# Shaping a helical minibinder against a Brassica protein

The target is a reverse transcriptase zinc-binding domain-containing protein from Brassica. Its binding site is a largely helical surface, where a 66-residue minibinder lays down two helices.

Target sequence: MWGLQVQQSCCLCDQALEDRDHLFLRCEVSEHLWTLILRRLGYGRFFFHTWLAFVTWMGDRDSVTPLTLRRLASQATIYTIWTERNSRLHNNVSSSPAALFKKLDRQLKDIILARSNRKAFKGLMQRWLATE

Starting binder: NFEEEREELLEWLEELVEAMREQWRRRRRRRARSSSEDREYSSEEMEDYREINEEYVDEFLRNVER

The site combines nonpolar and aromatic side chains, including Met58, Ile78, Tyr79 and Trp82, with polar Gln75 and the basic residues Arg20, Arg115 and Arg118. All structures and effects here are predicted, and none rests on measurement. Each trial makes one or more swaps in the parent sequence, meaning the best design so far.

## Polar positions around the site

Trial 1 makes p.Gln23Asn in the binder's first helix, where glutamine rests against target Gly59. The sequence containing this swap is predicted to bind more loosely. Asn23 keeps the amide on a shorter chain and still meets Gly59, so the contacts do not explain the loss.

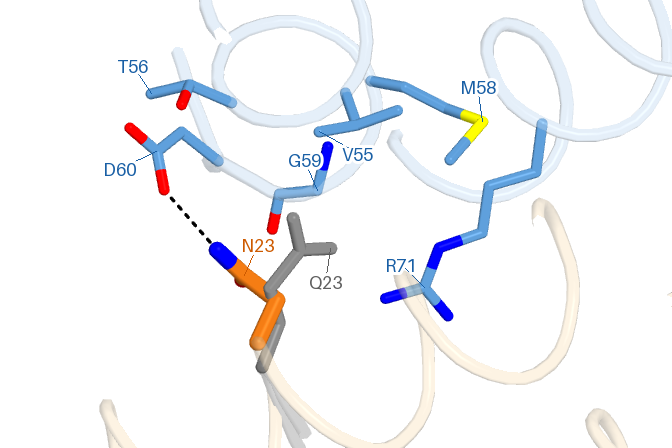
The p.Gln23Asn swap, with the old side chain gray, the new one orange, and target residues including Val55 and Gly59 blue. These views use one predicted model apiece and draw its polar contacts as dashes; the description keeps to bonds found in a majority of the models.

Trial 2 reverses a charge with p.Glu5Lys. This first-helix glutamate forms a salt bridge with target Arg85 and hydrogen bonds with target Trp82 and His90. The variant seems, in the prediction, to bind less strongly than the parent sequence. Lys5 retains only His90 as a partner, probably because a positive side chain cannot pair with the arginine.

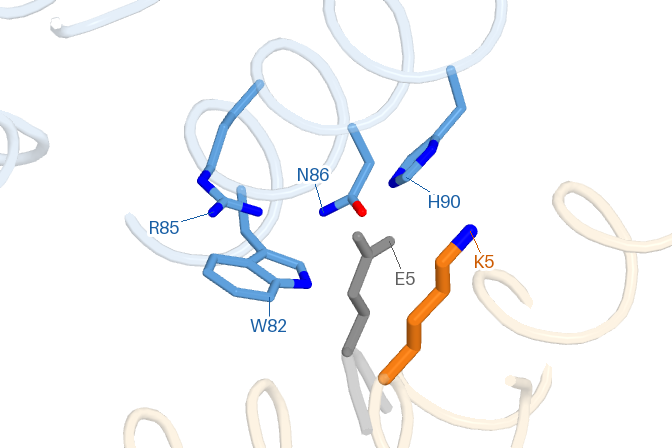
The p.Glu5Lys swap beside target Trp82, Arg85 and His90.

Trial 3 makes p.Asn63Gln near the end of the second helix, where asparagine just grazes target Tyr79. Introduced into the binder, it gives a predicted affinity that is roughly conserved. The longer amide brushes target Tyr79 and Thr83, apparently too lightly to matter. The starting design remains the parent sequence.

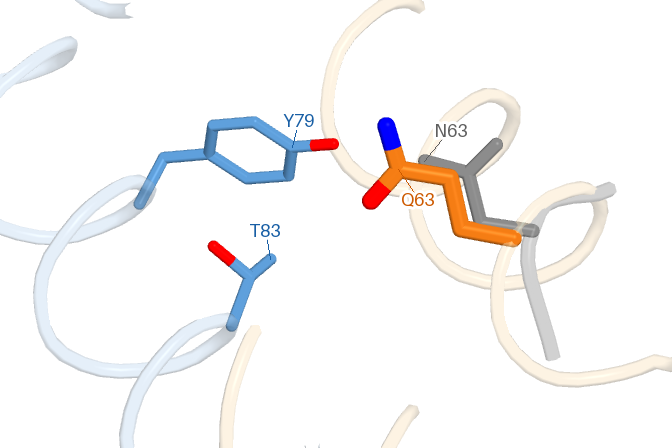
The p.Asn63Gln swap beside target Tyr79 and Thr83.

## The center and its basic flank

Trial 4 combines p.Leu13Val/p.Tyr56Trp. On the first helix, Leu13 touches target Ile78; on the second, Tyr56 nestles among target Gln75, Ala76, Tyr79 and Ile111. The sequence containing both is predicted to bind far more loosely, and cannot be placed reliably on the target. Valine has less reach and tryptophan needs more room, so either could be responsible.

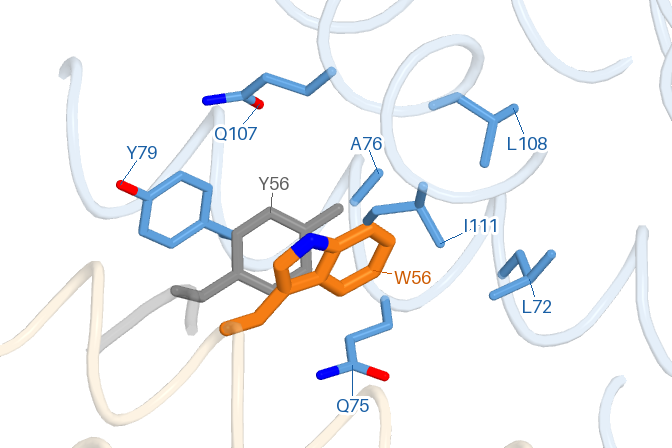
The p.Tyr56Trp swap among target Gln75, Ala76, Tyr79 and Ile111.

Trial 5 changes that same tyrosine alone, with p.Tyr56His. The modelled variant seems to bind far less strongly than the parent sequence, and its position on the target is uncertain. A smaller, more polar ring may fill this mostly nonpolar patch poorly. Both trials are consistent with a need for tyrosine's particular size and shape.

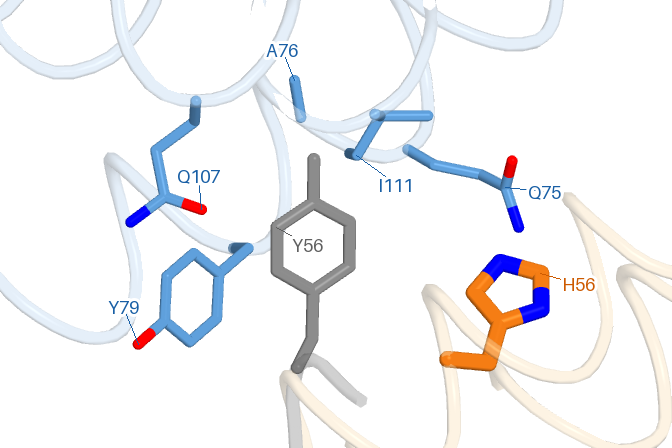
The p.Tyr56His variant overlaid on the earlier design's pose, near target Ala76, Tyr79 and Ile111.

Trial 6 makes p.Asp48Glu in the second helix, where aspartate pairs with target Arg118 and lies against target Phe121. The swap gives a computed affinity that is severely compromised. No dependable arrangement emerges from which to read new contacts. Since the charge is preserved, the extra methylene may be awkward in this particular parent sequence.

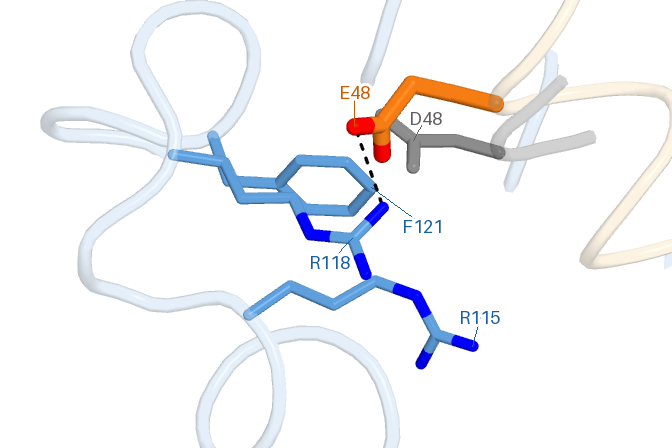
The p.Asp48Glu swap beside target Arg115, Arg118 and Phe121.

Trial 7 alters the next binder residue with p.Tyr49Arg. The tyrosine lies across target Thr68, Arg71, Leu72 and Gln75, and its backbone hydrogen bonds to that glutamine. The sequence containing arginine is predicted to bind much more loosely, with no well-defined placement. It plausibly suffers both from losing a broad ring and from bringing positive charge toward target Arg71. None of the swaps so far is carried forward.

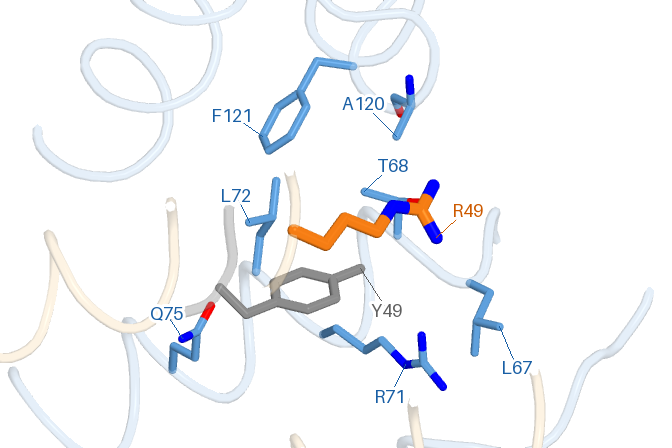
The p.Tyr49Arg variant overlaid on the earlier design's pose, near target Thr68, Arg71, Leu72 and Gln75.

## Around target Trp82

Trial 8 makes p.Trp12Tyr in the first helix, where tryptophan leans on target Arg20, Phe24 and Trp82. The modelled variant seems to bind more strongly than the parent sequence. Tyr12 has the same partners, so the contacts offer no clear explanation, although a smaller aromatic ring may fit more comfortably. This swap joins the parent sequence.

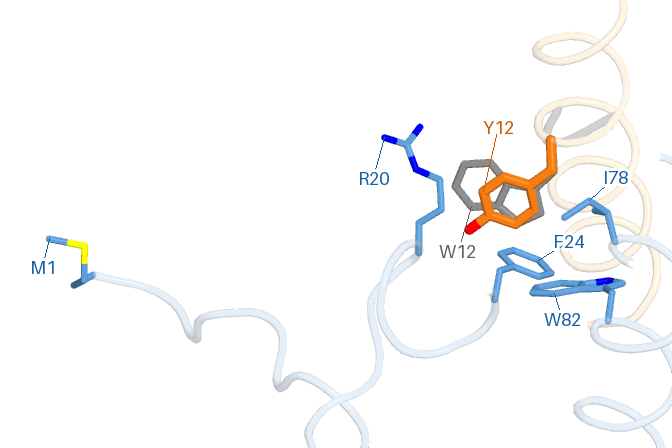
The p.Trp12Tyr swap among target Arg20, Phe24 and Trp82.

Trial 9 makes p.Phe60Leu in the second helix, replacing a ring that covers target Trp82, Thr83 and Asn86. Introduced into the binder, it gives a predicted affinity that is compromised. Leucine only skims those residues and target Tyr79. Binder Glu59 gains a hydrogen bond to Tyr79, but this apparently cannot make up for the lost flat surface, and Phe60 stays.

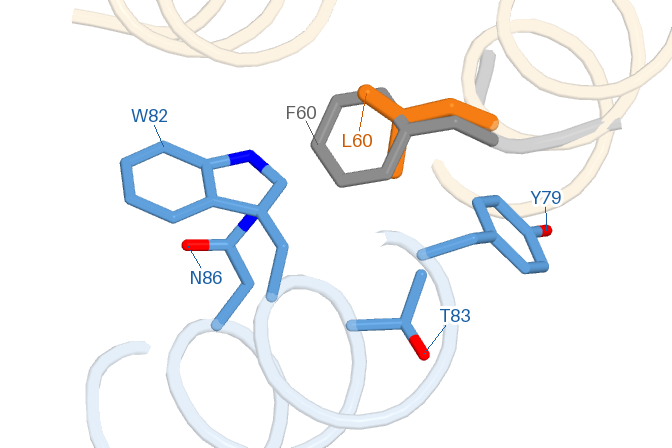
The p.Phe60Leu swap beside target Tyr79, Trp82, Thr83 and Asn86.

## Along the two helical faces

Trial 10 combines p.Leu13His/p.Tyr41Asp. Binder Leu13 now touches target Gln75 and Ile78, while Tyr41, on the second helix, meets target Ala120. The sequence containing both is predicted to bind far more loosely and is set aside. His13 keeps leucine's neighbors, whereas Asp41 makes no lasting contact. Placing a polar ring against isoleucine or removing the tyrosine could each be costly; the trial cannot separate them.

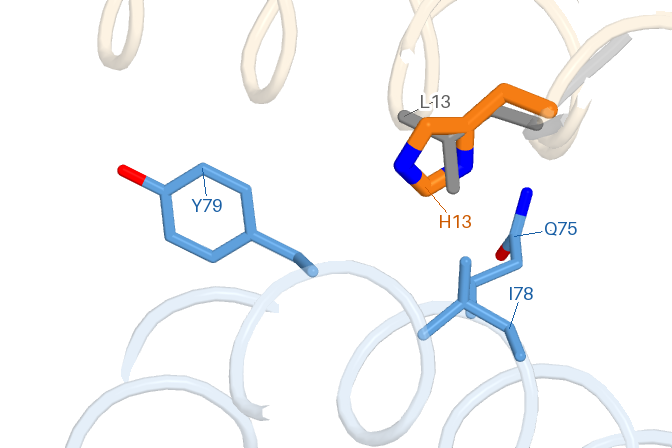
The p.Leu13His swap beside target Gln75, Ile78 and Tyr79.

Trial 11 makes p.Leu16Met in the first helix, where leucine sits among target Trp51, Phe54, Met58, Ser74 and Gln75. The modelled variant seems to bind about as strongly as the parent sequence. Methionine keeps these partners and adds target Ile78, while binder Leu13 loses touch with target Gln75. The patch appears to accept either hydrophobic chain, and Leu16 is retained.

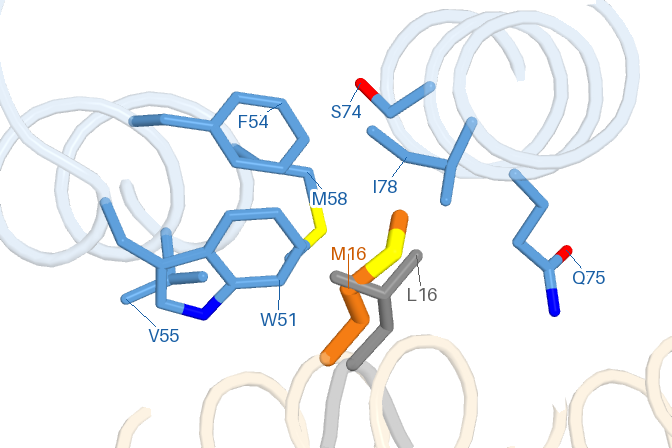
The p.Leu16Met swap among target Trp51, Phe54, Met58 and Ile78.

Trial 12 combines p.Met20Trp/p.Val64Met. Met20, on the first helix, rests on target Met58, Arg71 and Gln75; Val64, near the binder's C terminus, has no consistent partner. Together the swaps give a predicted affinity that is improved, and both enter the parent sequence. Trp20 keeps the same neighbors, Met64 reaches target Asn86 and Ser87, and binder Asn63 gains a hydrogen bond to target Tyr79. Meanwhile, binder Glu5 loses its polar links to target Arg85 and His90, and binder Leu16 leaves target Phe54. Added packing may outweigh these losses, though neither swap can be credited alone.

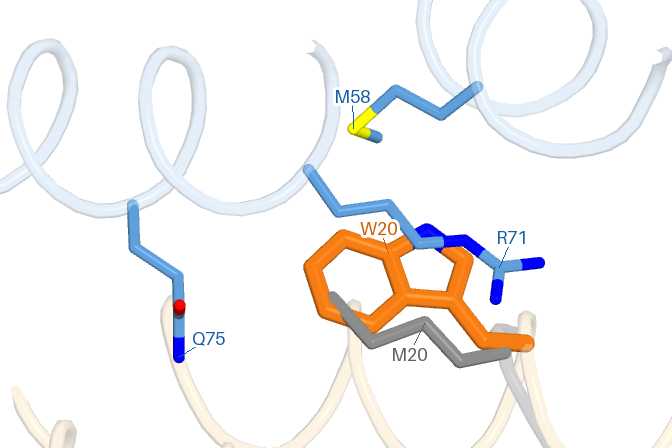
The p.Met20Trp swap beside target Met58, Arg71 and Gln75.

Trial 13 applies p.Asp48Glu/p.Phe60Leu. The aspartate still engages target Arg118 and Phe121, and the phenylalanine still covers target Trp82, Thr83 and Asn86. The sequence containing both is predicted to bind more loosely and is not kept. Leu60 holds only Trp82. Glu48 keeps Phe121 and bridges target Arg115 and Arg118, but binder Glu51 loses its own bridge to Arg115. Reduced packing at position 60 is a likely contributor, as in trial 9. The loss is milder than in trial 6, suggesting that glutamate's effect depends on the surrounding sequence.

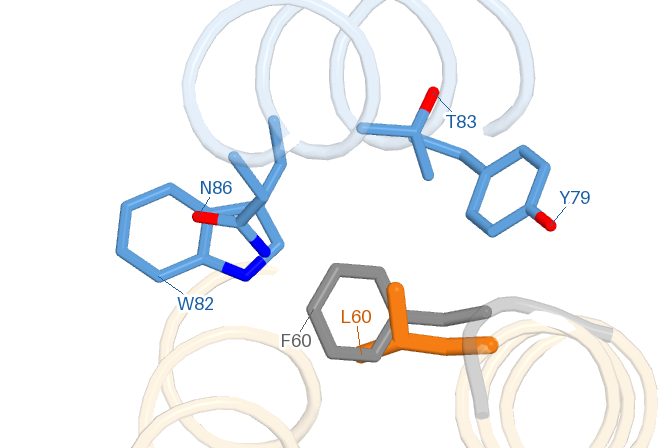
The p.Phe60Leu half of the paired swap, near target Trp82, Thr83 and Asn86.

## Partners of target Arg20 and Gln75

Trial 14 makes p.Glu15Arg in the first helix. The glutamate forms a salt bridge with target Arg20, and both touches and hydrogen bonds to target Trp51. The modelled variant seems to bind far less strongly than the parent sequence. Arg15 loses these interactions and sits close to Arg20, making repulsion a likely cause. Contacts elsewhere shift too, with binder Glu5 regaining its polar links and binder Asn63 losing its hydrogen bond. Glu15 stays.

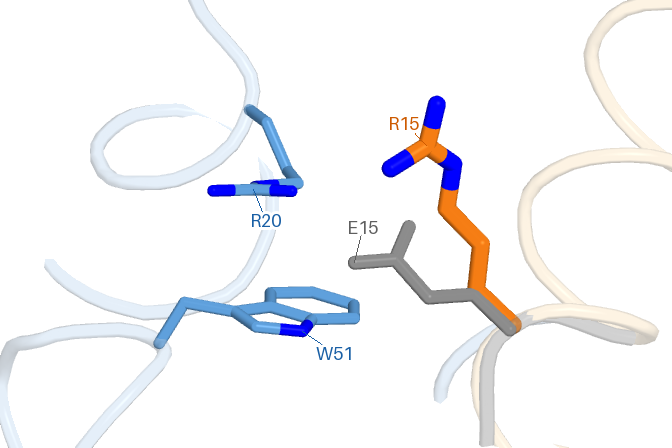
The p.Glu15Arg swap beside target Arg20 and Trp51.

Trial 15 makes p.Trp20Leu, replacing the ring that lies on target Met58, Arg71 and Gln75. The swap gives a computed affinity that is essentially conserved, and Trp20 is retained. Leu20 gives up Gln75, while binder Leu16 picks up target Phe54, Ser74 and Gln75, perhaps compensating. A large ring thus seems dispensable here, which hints, without proving it, that Met64 contributes to the gain in trial 12.

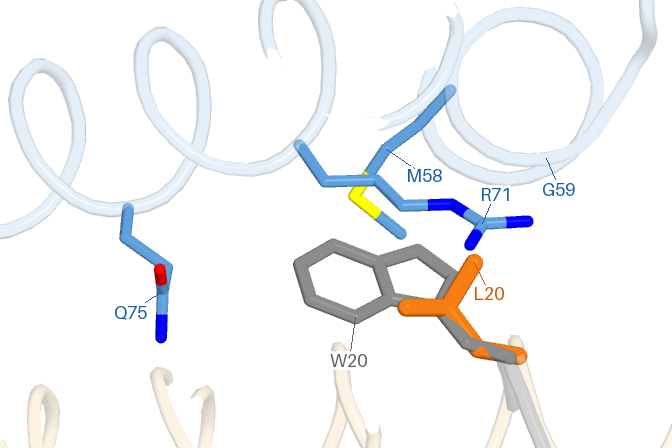
The p.Trp20Leu swap beside target Met58, Arg71 and Gln75.

Trial 16 makes p.Asn53Leu in the second helix, where asparagine hydrogen bonds to target Gln75. The sequence containing leucine is predicted to bind with much the same tightness and is not adopted. Leu53 only brushes Gln75, and binder Asp48 and Tyr49 lose some packing. New hydrogen bonds may offset this, linking binder Glu5 to target His90 and binder Tyr41 to the backbone of target Lys119 and Ala120.

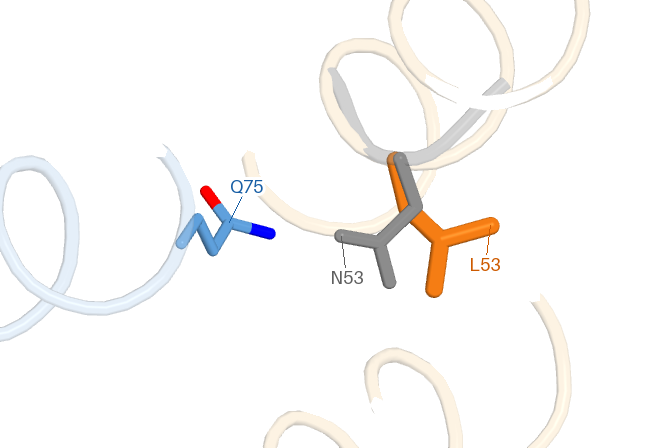
The p.Asn53Leu swap beside target Gln75.

## The whole interface

The best design carries p.Trp12Tyr/p.Met20Trp/p.Val64Met. It is predicted to bind far more strongly than the starting binder, through a confidently modelled interface.

Final binder: NFEEEREELLEYLEELVEAWREQWRRRRRRRARSSSEDREYSSEEMEDYREINEEYVDEFLRNMER

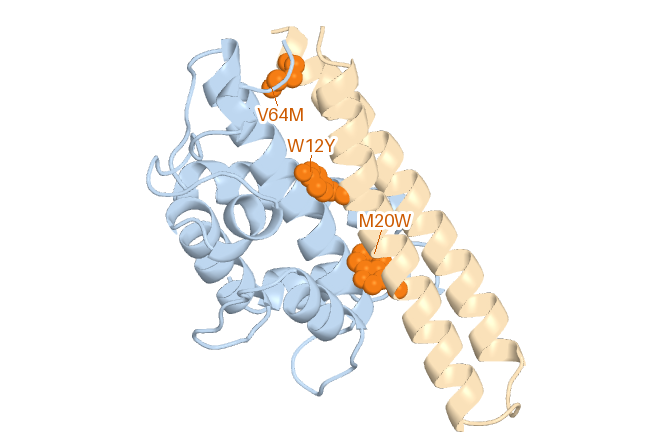
The final complex, with the target pale blue, the binder pale orange, and the side chains from p.Trp12Tyr/p.Met20Trp/p.Val64Met as orange spheres.

The predictions favor well-fitted aromatic rings on the binder's second helix: Tyr49 and Tyr56 around target Gln75, and Phe60 against target Trp82. On the first helix, they prefer tyrosine to tryptophan at position 12. Nearby hydrophobic positions are more forgiving, accepting leucine or methionine at 16 and tryptophan or leucine at 20. Leucine at 13 and methionine at 64 are sensible choices, though supported only by paired swaps. The asparagines at 53 and 63 each tolerate the one replacement tried.

Around this core, the predictions favor acidic binder residues facing target arginines, especially Glu15 opposite Arg20 and Asp48 opposite Arg118. They argue against positive charge at binder positions 5, 15 and 49, against shrinking Gln23, Tyr56 or Phe60, and against assuming that a small change such as aspartate to glutamate is harmless.